Mutating a minibinder against a uromodulin-like protein

Target, a uromodulin-like protein from Osteoglossocephalai (possibly a single domain): ASPSRCLDPCLHYTALDDAWRSTDFDAVSGPRMCDSQRNWHGWYRLFLNNASVQMPERCVEKYKCGTDAPVWLTAPHPTTGDGVVEYGVCGSWTQGCCHFALSPILVKACLGNYYVYKFVSTAACNLAYCADSDKPHISW

Starting binder, 66 residues: PDVENMSIPELEALRQRLEARKRELVIKADMAWARGDFAAFNRHVAELNRVRDRLVEVERRLRELQ

Structure prediction before any mutation:
């Protein structure tokens, strides 16, 4: 009964479509975004301009993703058979790709070839989760 | 806020001071992070970003004059 009444995050997520989260978005000057002050509740699916995207699985250069220290996923995303998996994330900054080793997040692979994320507030206001504008396939 | 009225030598001197300040603020931010003082960390990064923005203005003006 009530202990098993969790909604499937693959069907019950918040769409997050922020152009500034893109790995292509240069944050060299102007307002910088951060994920420490957002009220993260439940699960999220990443989009860029209505296209389904994912977190990058590679180091992202500092001052990308609309922030000083882009947050990227330290291992390949799960498969649909893996269920909900805890993932380490790093923020890139002045000392390299994992200048910040951050609190882990939860990730689930969904039928239909997309992912959902349970994000947590970053510890400080110079960090934001990236959306990868470039996929392993052709994406221009 | 006077980059438009500065000479090239003045702009170069300002750039050097801002670069030094930038390095100092990264050190201060890293020290605050290591001790878990995220309020101080956020303050140092905010100032660092103001310094970085000022450097963009200085470099833009230098390009215009050269």

The site is mostly loops. It includes the target's aromatic W93 and F100, a stretch from A123 to the strand residue L127, and the charged R32 and D68 near Y63. The binder faces it with two helices. All structures and binding effects here are computed, not measured. Each variant is compared with the baseline, the best design up to that point. Mutations are always in the binder.

1. Q: In helix 1, A29 touches the target's W93, and W33 lies against its F100, L102, A123, A124 and L127. In helix 2, N42 meets target A124 and hydrogen-bonds to the C125 backbone. How does A29F/W33V/N42L fare? A: It is strongly disfavored by the calculation and is dropped. No reliable complex emerges. Plausibly valine cannot cover the tryptophan's patch, and leucine has no side-chain hydrogen bond to offer.

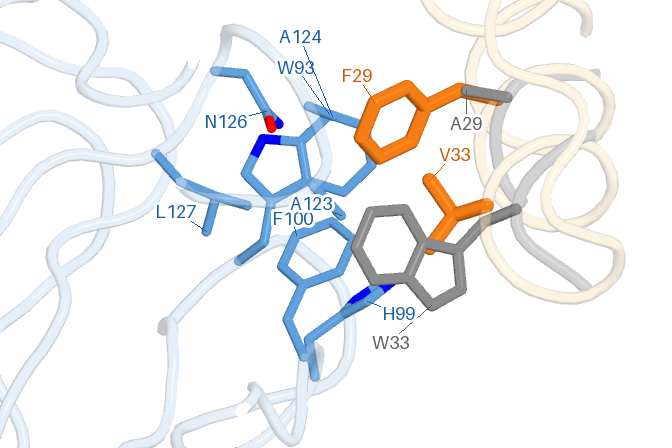
W33V and A29F, overlaid on the baseline pose near target W93, F100 and L127, with old side chains gray, new ones orange and target residues blue. Here and below, any dashes link polar atoms that lie close in one sampled model; only those that persist from model to model count as bonds in the text.

2. Q: F41 contacts the target's F100, A124 and N126. R52 touches target Y63 and hydrogen-bonds to the V28 backbone, but sits near the like-charged R32. What does F41M/R52M do? A: It is predicted to be neutral, so the baseline stays. M41 keeps target F100 and A124, and M52 lies against R32 and Y63. Relief of charge repulsion may offset lost hydrogen bonds, including that from binder N49 to target D68.

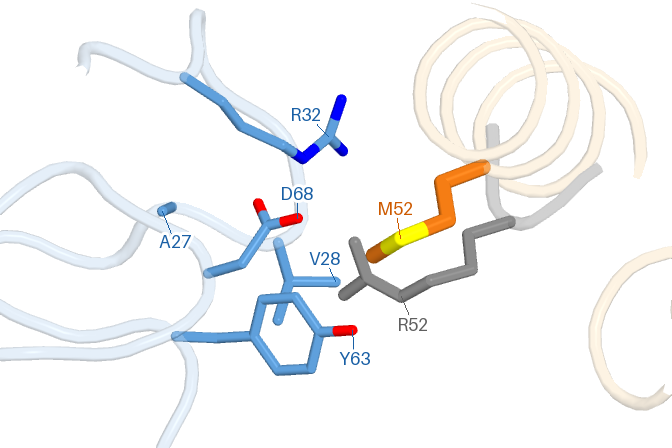
R52M beside target V28, R32, Y63 and D68.

3. Q: V26 in helix 1 rests against the target's T94, and N42 bonds to its C125 backbone. What follows from V26E/N42D? A: The variant ranks higher and becomes the baseline. E26 still meets target T94, while D42 keeps the backbone bond and lies against A124 and C125. Binder R52 gains a salt bridge to target D68. The closer fit may explain the gain, but neither mutation can be credited alone.

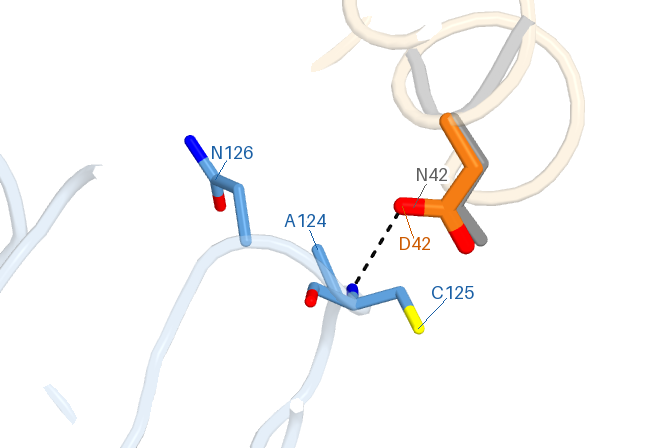
N42D beside target A124, C125 and N126.

4. Q: A29 sits by the target's W93, D30 hydrogen-bonds to its Q95 and H99, and R52 engages its V28, Y63 and D68. What about A29M/D30L/R52V? A: These mutations are expected to hurt badly and are discarded. The binder has no dependable placement. Leucine and valine cannot make the old polar bonds, and methionine may crowd target W93.

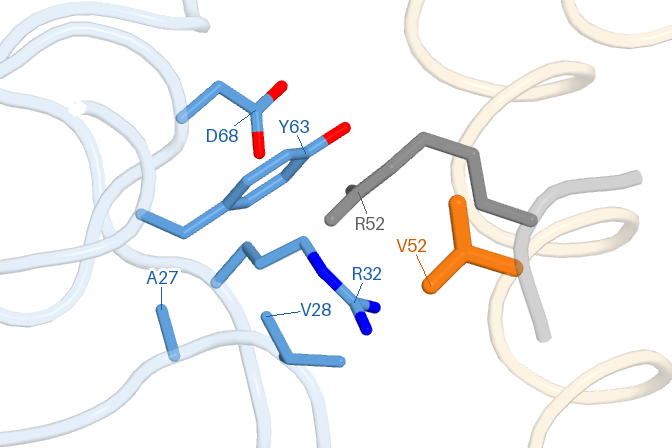
R52V beside target V28, R32, Y63 and D68.

5. Q: A29 touches the target's W93. Along helix 2, F41 meets target F100, A124 and N126, D42 bonds to C125, and V45 touches N126. Where does A29K/F41W/D42V/V45T rank? A: Far lower, leaving the baseline in place. The model cannot settle on a complex. Added bulk at 29 and 41, or the missing hydrogen-bonding group at 42, could be responsible.

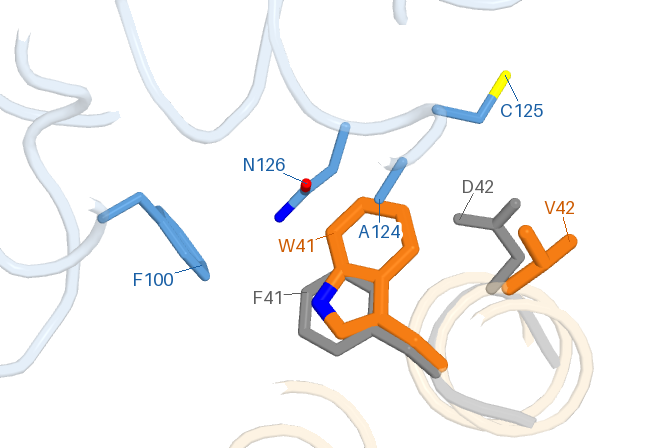
D42V and F41W, overlaid on the baseline pose near target F100, A124, C125 and N126.

6. Q: A29 contacts the target's W93, and F38 in helix 2 its A123. R52 and D53 form salt bridges with target D68 and R32, respectively. How does A29K/F38Y/R52M/D53S compare? A: It is predicted to be highly deleterious and is not kept. Its binding geometry is uncertain. Both salt bridges become impossible, though R52M was tolerated in variant 2, so lysine at 29 or the loss of D53 may matter more.

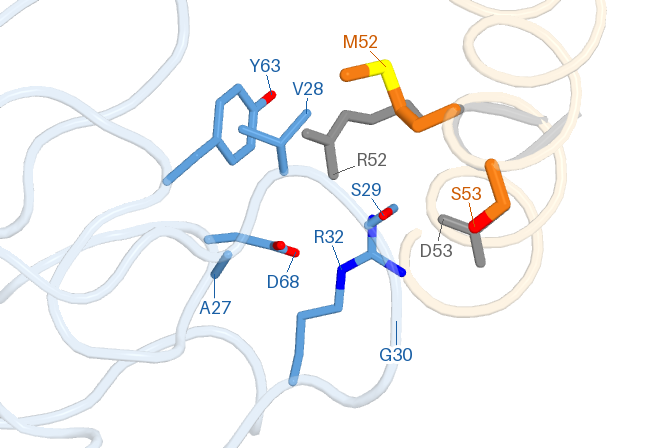
R52M and D53S, overlaid on the baseline pose near target S29, R32, Y63 and D68.

7. Q: K22 in helix 1 has no lasting target contact, and L48 in helix 2 leans on the target's W93. What is the effect of K22A/L48Y? A: The pair is disfavored by the calculation, and the baseline stands. Y48 reaches target W93 and T94, and binder E26 gains hydrogen bonds to T94 and Q95. However, A29 loses target W93, D42 loses A124, and R52 loses its bridge to D68. The larger ring may shift the binder off its seat.

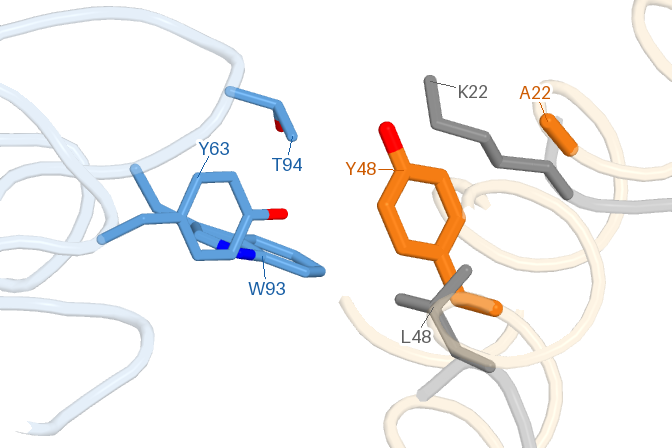
L48Y and K22A, with target Y63, W93 and T94.

8. Q: In helix 2, F38 touches the target's A123, D42 bonds to its C125, H44 makes no regular contact, and V56 grazes its V28 and S29. How does F38G/D42A/H44A/V56R do? A: It ranks much lower and is set aside. No trustworthy pose is found. Trimming 38 and 42 probably weakens the hold on target A123 to C125, and glycine can also loosen a helix.

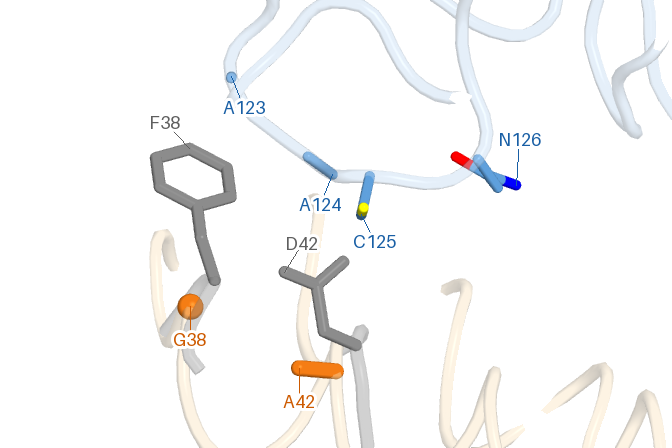
D42A and F38G, overlaid on the baseline pose near target A123 to N126.

9. Q: F38, F41 and D42 together cover the target's F100 and its A123 to N126 stretch. What happens with F38I/F41Y/D42A? A: The calculation strongly disfavors it, so nothing carries forward. The docking is unresolved. Alanine again removes the group that bonds to target C125, although the reshaped side chains at 38 and 41 may also fit poorly.

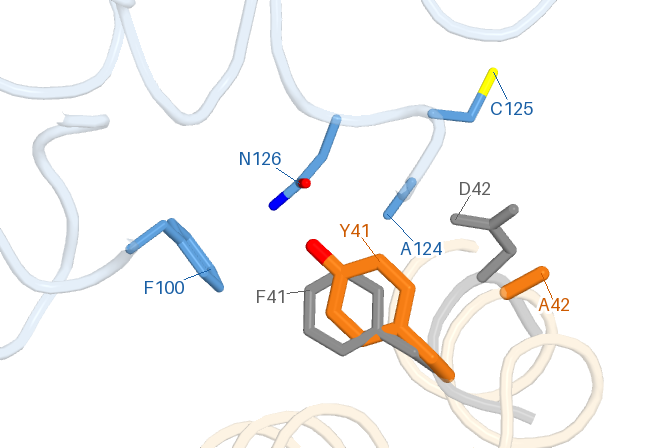
F41Y and D42A, overlaid on the baseline pose near target F100, A124, C125 and N126.

10. Q: A29 and L48 both touch the target's W93, while R52 and D53 pair with its D68 and R32. What is predicted for A29K/L48A/R52M/D53E? A: A large deleterious effect, and the baseline is unchanged. No convincing complex forms. Every enlargement of A29 so far has fared badly, suggesting little room beside target W93, but each came with other mutations.

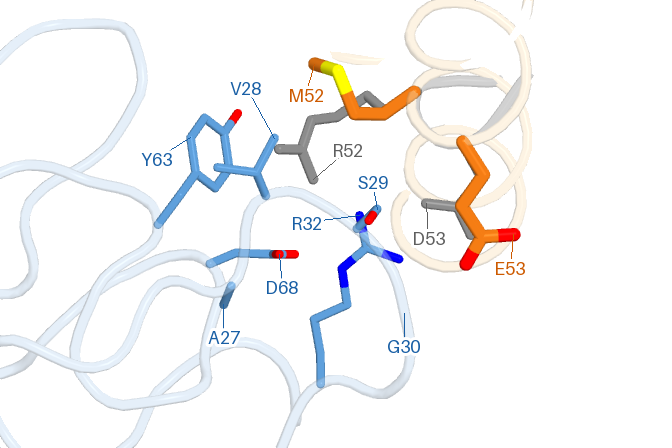
R52M and D53E, overlaid on the baseline pose near target S29, R32, Y63 and D68.

11. Q: E19 in helix 1 has no stable target contact, E26 touches the target's T94, and D42 bonds to its C125. How does E19Q/E26I/D42N rank? A: It ranks far below the baseline and is dropped. The model gives no secure placement. The result resembles the starting design at 26 and 42, so the contacts do not explain a fall this large.

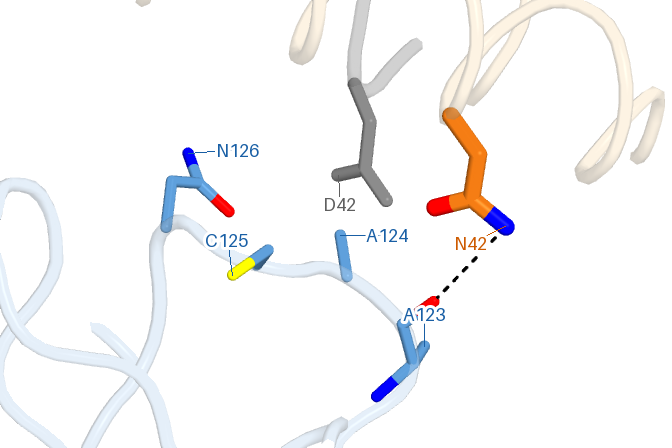
D42N beside target A123 to N126.

12. Q: E26 meets the target's T94, and F41 its F100, A124 and N126. What does E26D/F41M bring? A: It is expected to hurt substantially and is not adopted. D26 only brushes target W93 and T94, M41 loses N126, and binder W33 loses L102 and A123. F41M was part of a neutral pair in variant 2, which hints that aspartate is too short at 26, though the backgrounds differ.

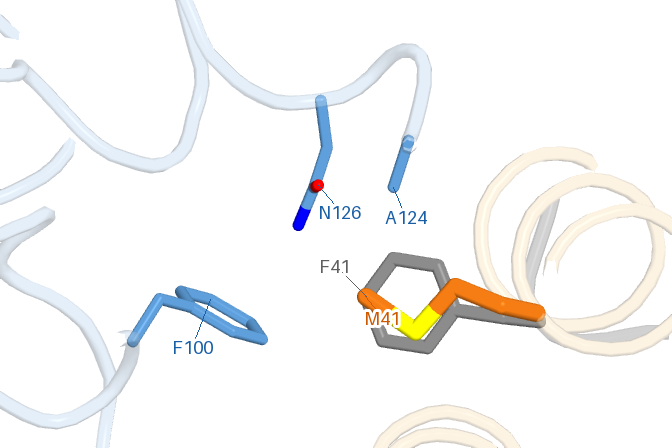
F41M beside target F100, A124 and N126.

13. Q: A20 in helix 1 makes no consistent target contact. D42, V45 and L48 meet the target's C125, N126 and W93, respectively. What about A20D/D42N/V45M/L48I? A: This set is heavily disfavored by the calculation and is discarded. Its pose is unreliable, leaving the cause unclear. Asparagine at 42 bonded to target C125 in the starting design, so the changes at 45 and 48, or a helix weakened by D20, seem likelier causes.

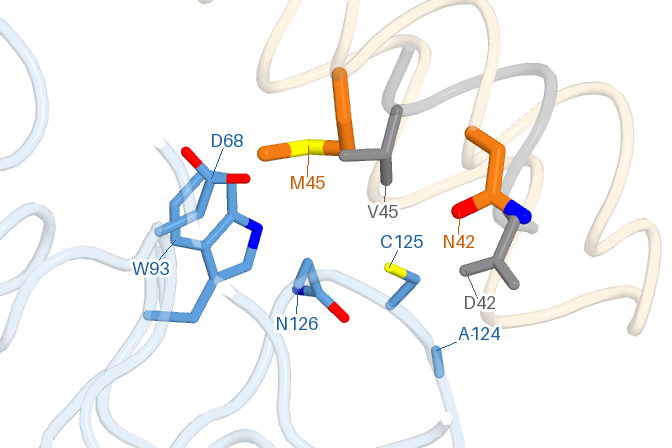
V45M and D42N, with target D68, W93, C125 and N126.

14. Q: F38 lies against the target's A123, and D42 against its A124 and C125. How does F38M/D42G fare? A: It is predicted to be deleterious, and the baseline holds. M38 only skims target A123 and A124, and G42 makes no lasting contact. Binder W33 also loses target L102, A124 and L127, suggesting that 38 and 42 help keep the tryptophan seated.

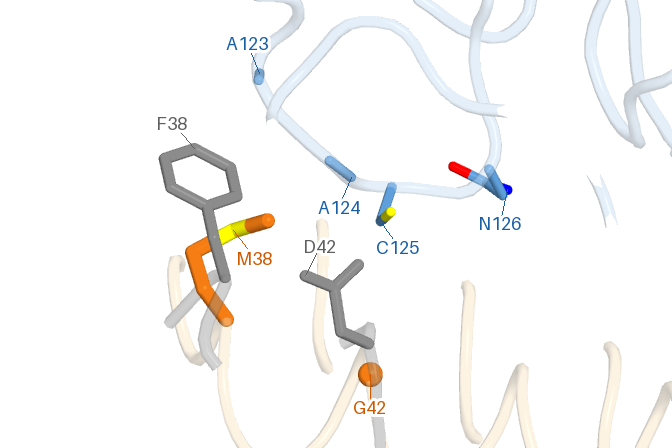
D42G and F38M beside target A123 to N126.

15. Q: P9 in helix 1 has no regular target contact. F41 touches the target's F100, A124 and N126, and V45 touches only N126. What follows from P9G/F41N/V45F? A: The variant is favored by the calculation and becomes the baseline. F45 spans target D68, W93, F100 and N126, while N41 hydrogen-bonds to N126. The ring in effect moves one helical turn, to where it reaches both target aromatics. That probably outweighs the lost contacts of E26 with target T94, A29 with W93, and R52 with D68, although no mutation is tested alone.

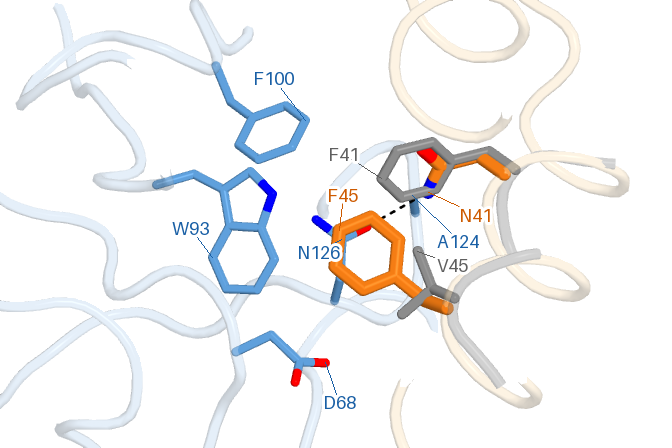
V45F and F41N, with target D68, W93, F100, A124 and N126.

16. Q: The loop residue S7 and the helix 1 residues K22 and A34 lack lasting target contacts, while D42 bonds to the target's C125. What does S7T/K22A/A34K/D42N do? A: It is predicted to be beneficial and is carried forward. N42 keeps the backbone bond, and K34 grazes target Q95. Binder E26 now meets target W93, and R52 hydrogen-bonds to the A27 and V28 backbones. Subtle reseating may explain the gain. K22A and D42N both appeared in lower-ranked variants, so a group's result need not apply to each member.

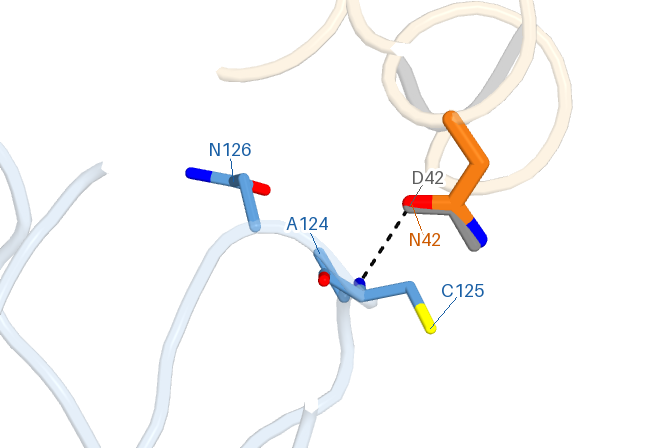
D42N beside target A124, C125 and N126.

17. Q: W33 covers the target's F100, A124 and L127, and N41 bonds to its N126. F45 spans target D68, W93, F100 and N126, and L48 touches W93. How does W33H/N41S/F45M/L48W compare? A: It ranks much lower and is not kept. No well-defined complex is predicted. Shrinking W33 and replacing F45 likely strips much of the hydrophobic contact, and tryptophan at 48 may crowd target W93.

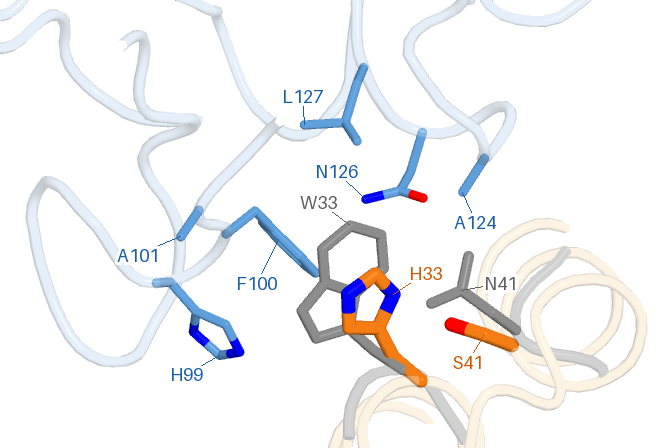
W33H and N41S, overlaid on the baseline pose near target F100, A124, N126 and L127.

The best design is variant 16, which ranks far higher than the start and has a confidently predicted interface. Its net mutations are S7T/P9G/K22A/V26E/A34K/F41N/V45F.

Final binder: PDVENMTIGELEALRQRLEARARELEIKADMAWKRGDFAANNRHFAELNRVRDRLVEVERRLRELQ

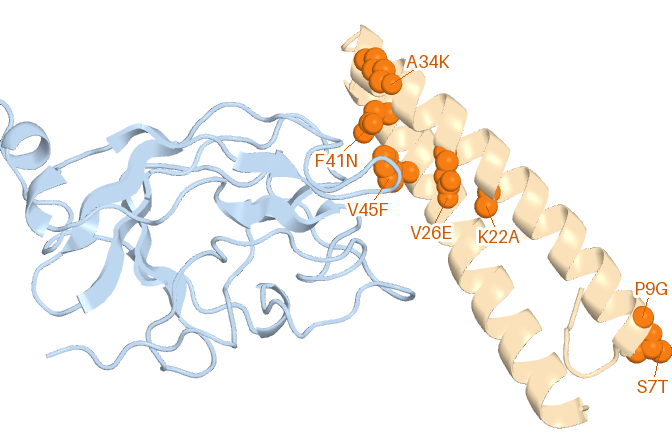
The final complex, with the target pale blue, the binder pale orange and side chains that differ from the start as orange spheres.

The predictions favor a hydrophobic center on the binder: W33 against the target's F100, A124 and L127, F38 against its A123, and F45 reaching its W93 and F100. Target W93 is also flanked by the binder's medium-sized L48 and long E26.

Around this center they favor polar partners. Binder D30 bonds to target Q95 and H99, N41 (alongside F45) to N126, and asparagine or aspartate at 42 to the C125 backbone. Further along helix 2, N49 and R52 engage target D68, and D53 pairs with target R32, though methionine at 52 was tolerated in one variant.

The calculations argue against enlarging A29, shrinking W33, replacing F38, shortening E26, putting an aromatic ring at 48, or removing the hydrogen-bonding side chain at 42. Since every variant combined mutations, these are predicted trends rather than isolated effects.